An arginine sits in the middle of this mostly helical site, with leucine, isoleucine and phenylalanine side chains nearby. The target was a core-binding (CB) domain-containing protein from an unclassified Sphingomonas, possibly just one domain of it, and the binder was a nanobody (VHH).

Target sequence: MQANAKGVAAGAGGRFELAFAAQFKGGASQPASALPPPDIRDMTPREMADYGFRLFGEGAIDIHTLHRFRRELIATAGTPAADIKMDFAAQARDRLAHLDEVFEPKSSTSYRSLRRLLDFARS

Starting nanobody: QVQLQESGGGLVQAGGSLRLSCKASGIISSDFDTTWYRQAPGKERELVALIFSGGLSHTVDSVKGRFTISRDNVQNTVYLEMNNLKPEDTAVYYCNALQTEIGLVYWGQGTQVTVSS

Predicted complex (target, then binder):
Amino acid sequence: MQANAKGVAAGAGGRFELAFAAQFKGGASQPASALPPPDIRDMTPREMADYGFRLFGEGAIDIHTLHRFRRELIATAGTPAADIKMDFAAQARDRLAHLDEVFEPKSSTSYRSLRRLLDFARS
Amino acid sequence: QVQLQESGGGLVQAGGSLRLSCKASGIISSDFDTTWYRQAPGKERELVALIFSGGLSHTVDSVKGRFTISRDNVQNTVYLEMNNLKPEDTAVYYCNALQTEIGLVYWGQGTQVTVSS
């Protein structure tokens, strides 16, 4: 067992424990009614992951939908792409079109989580 | 060098139990969210269970009451305890460690679980 892994992650993210605690505050945090909600049509993978975690803590989405919000960060971690704005609604619509082409049941977890993600595409 | 090493898979009869282990080296497991995924042949990889770095855990509805995720900080290991296994649980199981603040992601190589009827 090596004790140095924390040095790599912790050094780069000196607020790691504070950021984690802030993410778990989402369930009891003050609503953002005075600010416009984030628009998933124009977010980075990192912002999507943070927004999804807040929504999950508030009980607004289930864990399958949280995974959709975090998926692109997982794919782009450690690259500049994690901080480039993207249109996640367009991506979700493209994936749903593919699921329709292969006759994926609309009751499936894959289908329902993508449909749920699109609920956050209005501005 | 960071490694996530899965173990504990194998062949088991329906109704049986297995405990999967995801042993981390080169990182501290409790600094990461750890997720178990599984992938059956011809299917997309799917989430099974998640334990956050703060210790809060969640399992998906299809395995609720049968699977439990936990972390042992002394062993630097995350476990997936699988009970009352069914043939539909047959898959390769992968562990994934994610730290979202700076975007660190690690994967294990997977361990096969086969449930015979």

Numbering runs sequentially along each chain and follows no antibody scheme. All structures and outcomes here were model predictions, and none was tested by experiment. Each mutant was made from the running best and compared with it, beginning with the starting nanobody, for which the model found no reliable binding position.

## Mutant 1: D33W

Entry for D33W: the predicted verdict was an impaired binder. A small acid in CDR1 became a bulky aromatic, but neither version docked reliably, so no contact could explain the decline. The start remained the running best.

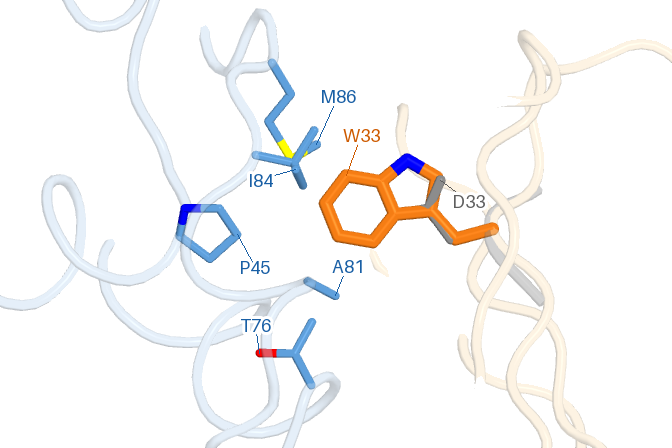
D33W near target P45, T76, A81, I84 and M86, with the old binder laid onto the new pose; close-ups show old side chains gray, new ones orange and target residues blue. These views use one predicted model apiece and draw its polar contacts as dashes; the text goes by what most predictions agree on, which may be fewer bonds.

## Mutant 2: I27L

For this binder, I27L was predicted to hinder binding. The CDR1 replacement only moved a branch in a hydrophobic side chain. The complex stayed undefined, leaving the cause unknown, and the replacement was dropped.

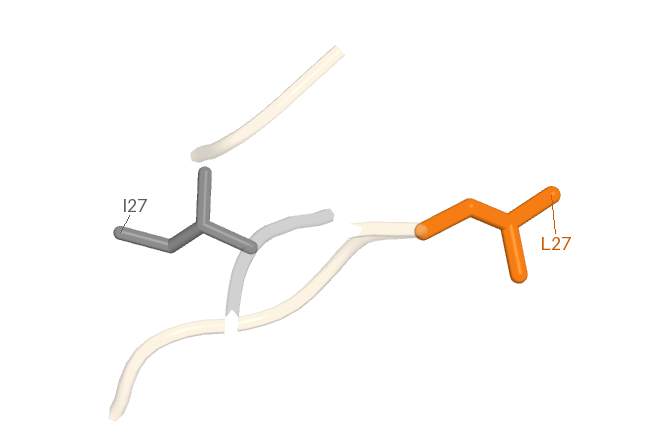
I27L, old binder laid onto the new pose, with no target residue close enough to draw.

## Mutant 3: I27V

Note on I27V: predicted binding went down. Valine kept isoleucine's branching but was a carbon shorter, and again there was no dependable interface to inspect. The binder retained I27.

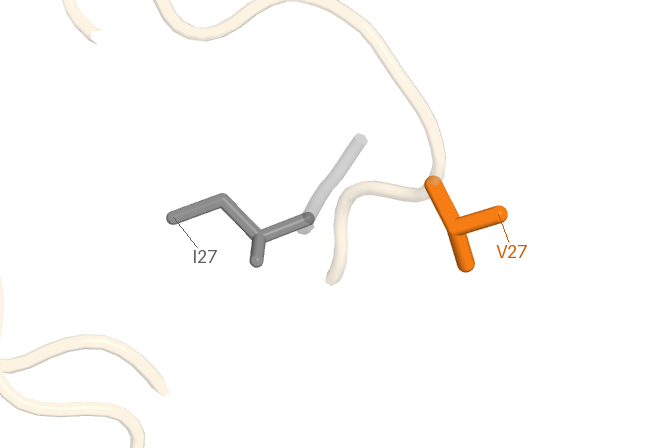
I27V, old binder overlaid on the new pose, with no target residue in drawing range.

## Mutant 4: T100N, E101P

On this prediction, T100N with E101P made binding little different. An amide and a rigid proline in CDR3 left the nanobody's placement as uncertain as before. Neither was kept.

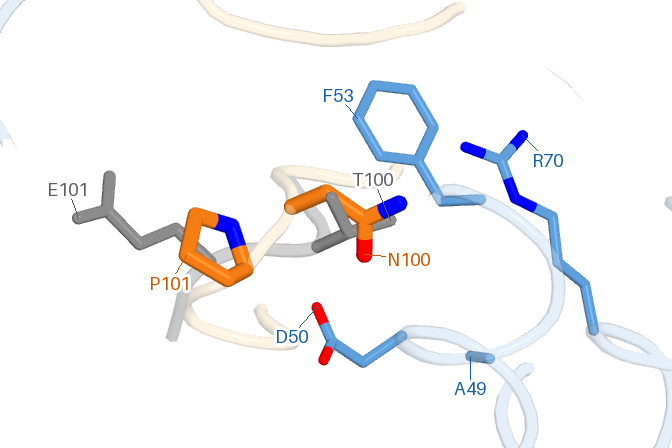
T100N and E101P near target A49, D50, F53 and R70, old binder laid onto the new pose.

## Mutant 5: T100I, E101P, G103A

In complex with the target, T100I, E101P and G103A together were predicted to enhance affinity. A defined interface emerged. In CDR3, I100 grazed target A49, D50, R70 and L73, A103 rested against target L73, and P101 held no consistent contact. Added hydrophobic surface plausibly suited that leucine, although no replacement could be credited alone. This became the running best.

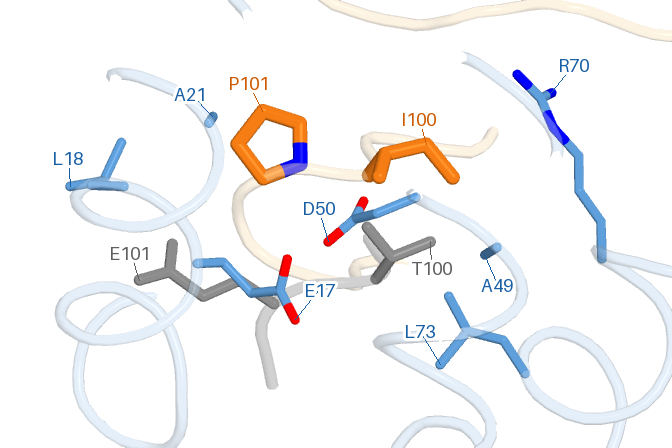
T100I and E101P with target residues including A49, D50, R70 and L73.

## Mutant 6: N96M, A103D

Entry for N96M with A103D: the predicted verdict was a severely impaired binder. In CDR3, N96 had brushed target I74 and A103 had leaned on target L73; now the model could no longer place the nanobody reliably. A charge beside leucine may have been costly, but the methionine could also have contributed. Both were discarded.

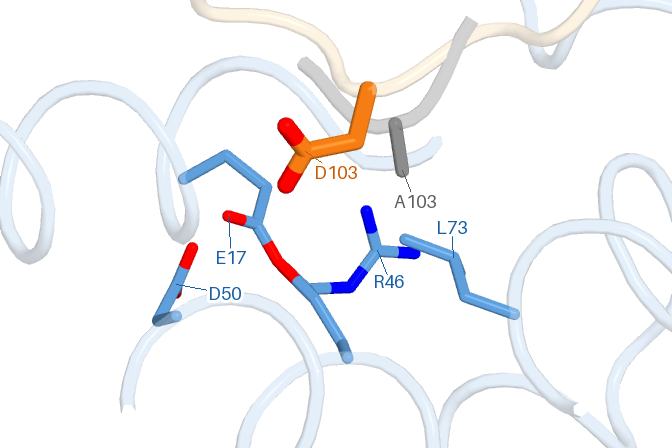
A103D near target E17, R46, D50 and L73, with the mutant laid onto the earlier pose.

## Mutant 7: S53K, I102A

For this binder, S53K with I102A was predicted to help binding. Binder position 53, in CDR2, had no lasting contact as serine or lysine, while position 102 in CDR3 skimmed target R46 before and after. The nanobody shifted, but these contacts did not explain the gain. Both replacements entered the running best.

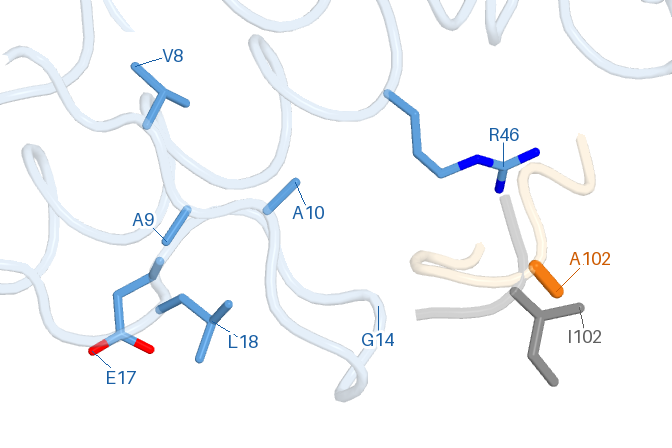
I102A with target residues including E17, L18 and R46.

## Mutant 8: P101E

Note on P101E: predicted binding went up. Restoring the original glutamate preserved this position's backbone hydrogen bond to target R46. Elsewhere, binder L47, L50 and L98 gained packing against target H67, R70 and L73 respectively, while binder H58 left target I63. Removing proline's constraint may have let CDR3 seat better. E101 was carried forward.

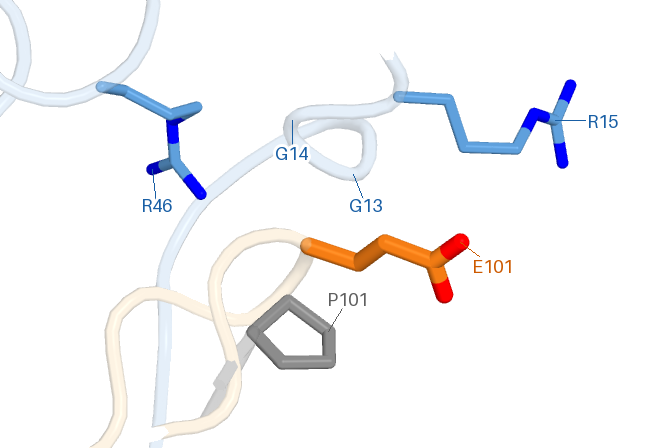
P101E with target G13, G14, R15 and R46.

## Mutant 9: V105A

On this prediction, V105A made binding stronger. Valine in CDR3 had pressed against target I74 and A77; alanine kept only I74, and binder H58 regained target I63. The smaller side chain perhaps let the surfaces settle together more comfortably. This became the running best.

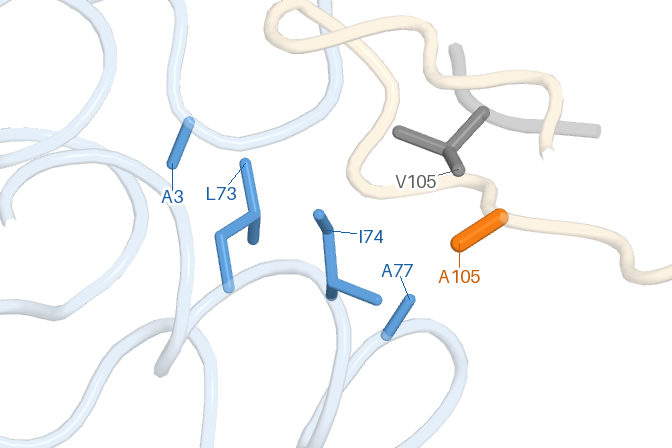
V105A with target A3, L73, I74 and A77.

## Mutant 10: L104A

In the modelled complex, L104A was roughly affinity-neutral. Either side chain at this CDR3 position only brushed target A77, and although the binder moved, leucine's bulk appeared to matter little. L104 stayed.

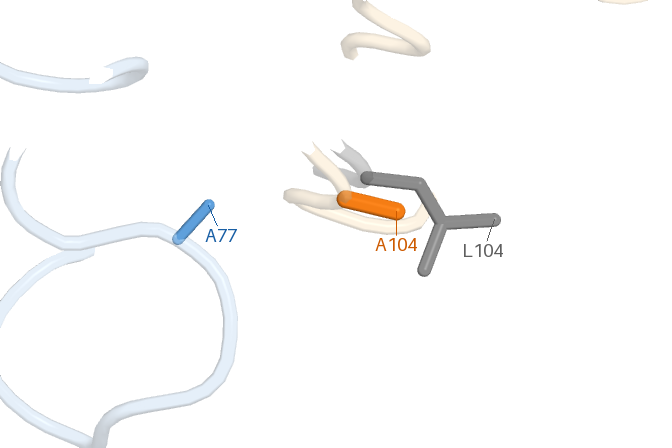
L104A beside target A77.

## Mutant 11: S57G, H58Y, E101P

Entry for S57G, H58Y and E101P: the predicted verdict was an impaired binder. In CDR2, position 57 still made no stable contact, and Y58 lay against target F56 and I63 as histidine had. P101 kept the backbone bond to target R46. As the nanobody shifted, its L56 reached target F16 and F20, and its L47 lost target H67. The cause could not be assigned from this mutant alone, and all three were dropped.

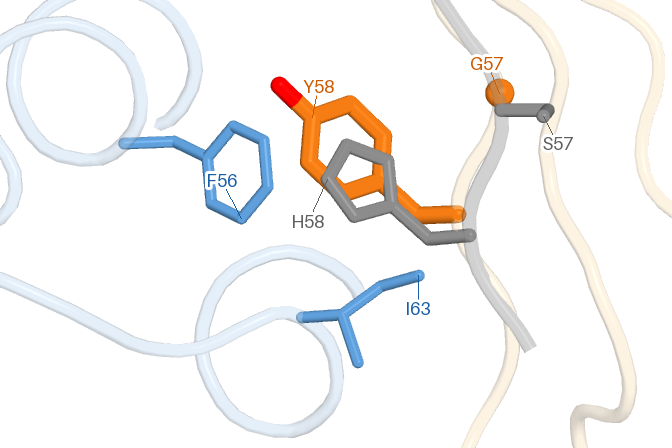
H58Y and S57G with target F56 and I63.

## Mutant 12: F32Y

For this binder, F32Y was predicted to be about binding-neutral. The binder's position changed, but neither ring at this CDR1 site engaged the target consistently, so the added hydroxyl apparently had no partner there. F32 was retained.

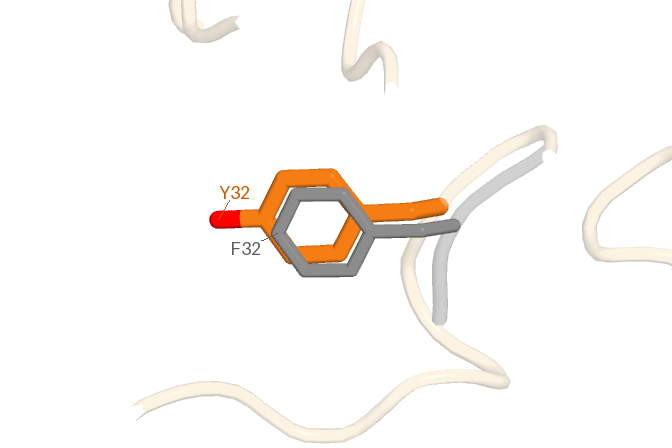
F32Y, with no target residue near enough to draw.

## Mutant 13: E101P

Note on E101P alone: predicted binding went down. The backbone hydrogen bond to target R46 survived, so the contacts gave no explanation. Proline may have restricted the loop, or glutamate's charge may have been useful near the arginine, although no salt bridge was seen. The result agreed with mutant 8, and E101 stayed.

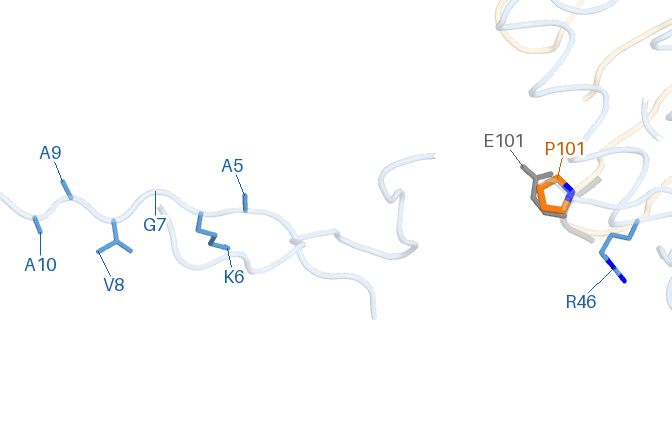
E101P with target residues including K6, V8 and R46.

## Mutant 14: H58Y

On this prediction, H58Y alone left binding much the same. Despite a shift of the nanobody, tyrosine covered target F56 and I63 just as histidine had, suggesting that either flat ring suited this hydrophobic patch. The running best kept H58.

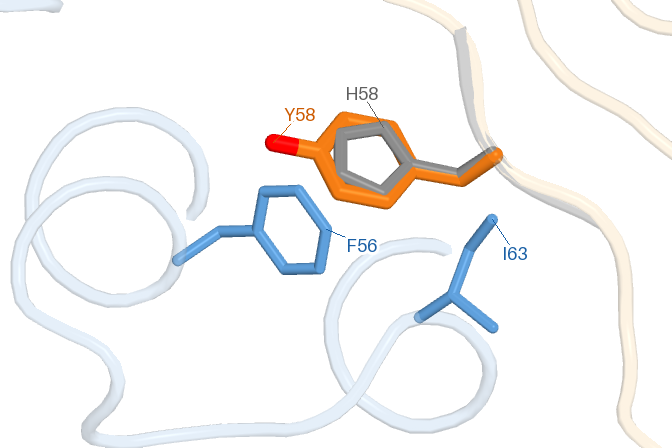
H58Y with target F56 and I63, old binder laid onto the new pose.

## Mutant 15: L50E, A103D

In complex with the target, L50E with A103D was predicted to reduce affinity sharply. Binder L50 in CDR2 had nestled against target I63 and R70, and binder A103 had by now formed a backbone-to-backbone hydrogen bond with target G78. With both acids present, no reliable docking remained. Burying charge was a plausible cause, and A103D had also featured in mutant 6, but neither replacement was tested alone. Both were discarded.

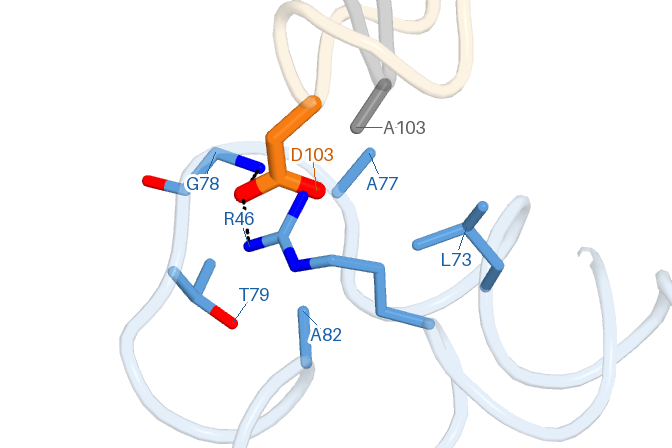
A103D with target residues including L73, A77 and G78.

## Mutant 16: F52D

Entry for F52D: the predicted verdict was an impaired binder. The CDR2 phenylalanine had fitted against target F53, F56 and L66, whereas aspartate merely grazed F53. The nanobody moved: its T35 gained a hydrogen bond to target R70, its D33 lost both packing and a salt bridge with that arginine, and its L50 left target I63. A short acid presumably could not fill the hydrophobic patch. F52 stayed.

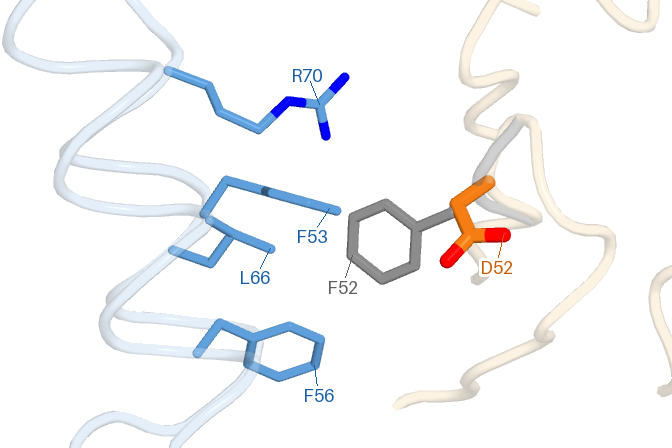
F52D with target F53, F56, L66 and R70.

## Mutant 17: H58Y, E101P

For this binder, H58Y with E101P was predicted to hinder binding greatly. Both positions kept their target partners, F56 and I63 for the ring and R46 for the backbone, but the binder shifted and its L47 lost target H67. The single mutants pointed toward proline, though the size of the drop was unexplained. Neither replacement was kept.

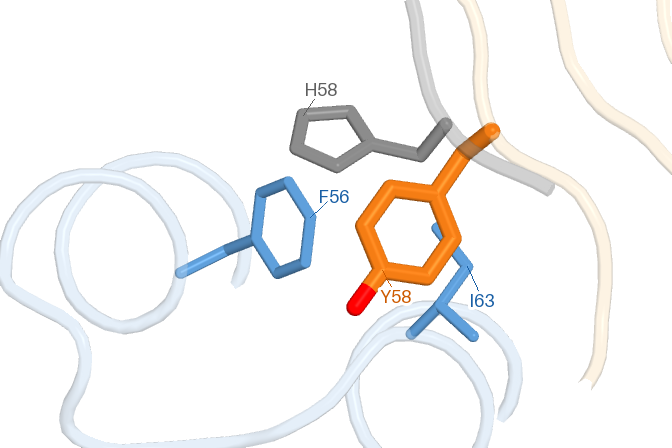
H58Y beside target F56 and I63.

## Mutant 18: S57G, H58Y

Note on S57G with H58Y: predicted binding stayed about level. Position 57 remained unengaged, and Y58 still met target F56 and I63. The binder moved and its L47 again lost target H67, so that loss alone seemed tolerable. The comparison implicated E101P in mutant 11. The running best was unchanged.

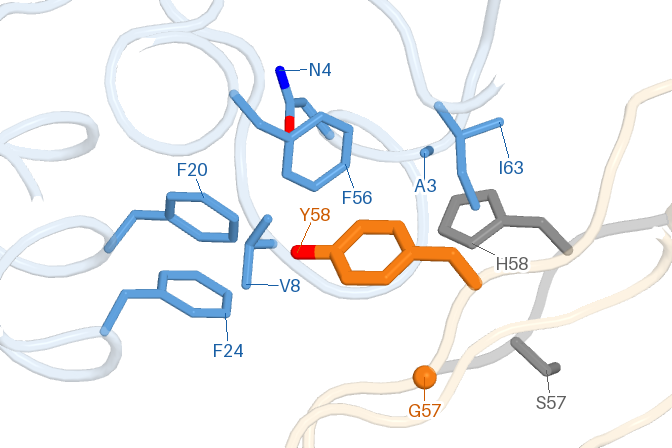
H58Y and S57G with target residues including F20, F24, F56 and I63.

## What the predictions favored

The overall best was mutant 9, carrying S53K, T100I, I102A, G103A and V105A. It had a confidently modelled interface and was predicted to bind far better than the start.

Final nanobody: QVQLQESGGGLVQAGGSLRLSCKASGIISSDFDTTWYRQAPGKERELVALIFKGGLSHTVDSVKGRFTISRDNVQNTVYLEMNNLKPEDTAVYYCNALQIEAALAYWGQGTQVTVSS

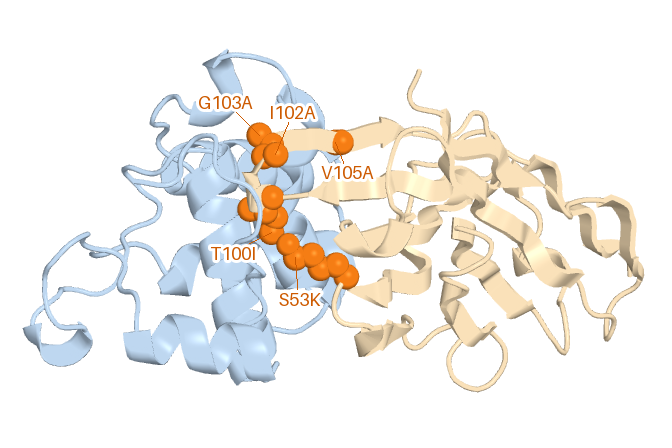
The whole final complex, target pale blue and binder pale orange, with side chains differing from the start as orange spheres.

The predictions favored hydrophobic packing around target R70, which formed a salt bridge with binder D33 and lay against binder L50 and L98. On one side, target F53, F56 and L66 took an aromatic ring at binder 52, while target F56 and I63 accepted histidine or tyrosine at binder 58. The framework contributed too: Y37 hydrogen-bonded to target H67, L47 packed against target I63 and H67, V60 against target H64, and W107 against target I74.

On the other side, the favored CDR3 placed aliphatic L98 and I100 against target L73, and a small alanine at 105 against target I74. Its backbone bonded to target R46 through I100 and E101, and to target G78 through A103. Binder positions 32, 57 and 104 tolerated the replacements tried. The predictions argued against aspartate at binder 52, proline in place of E101, and the pairs that put an acid at 103 alongside L50E or N96M.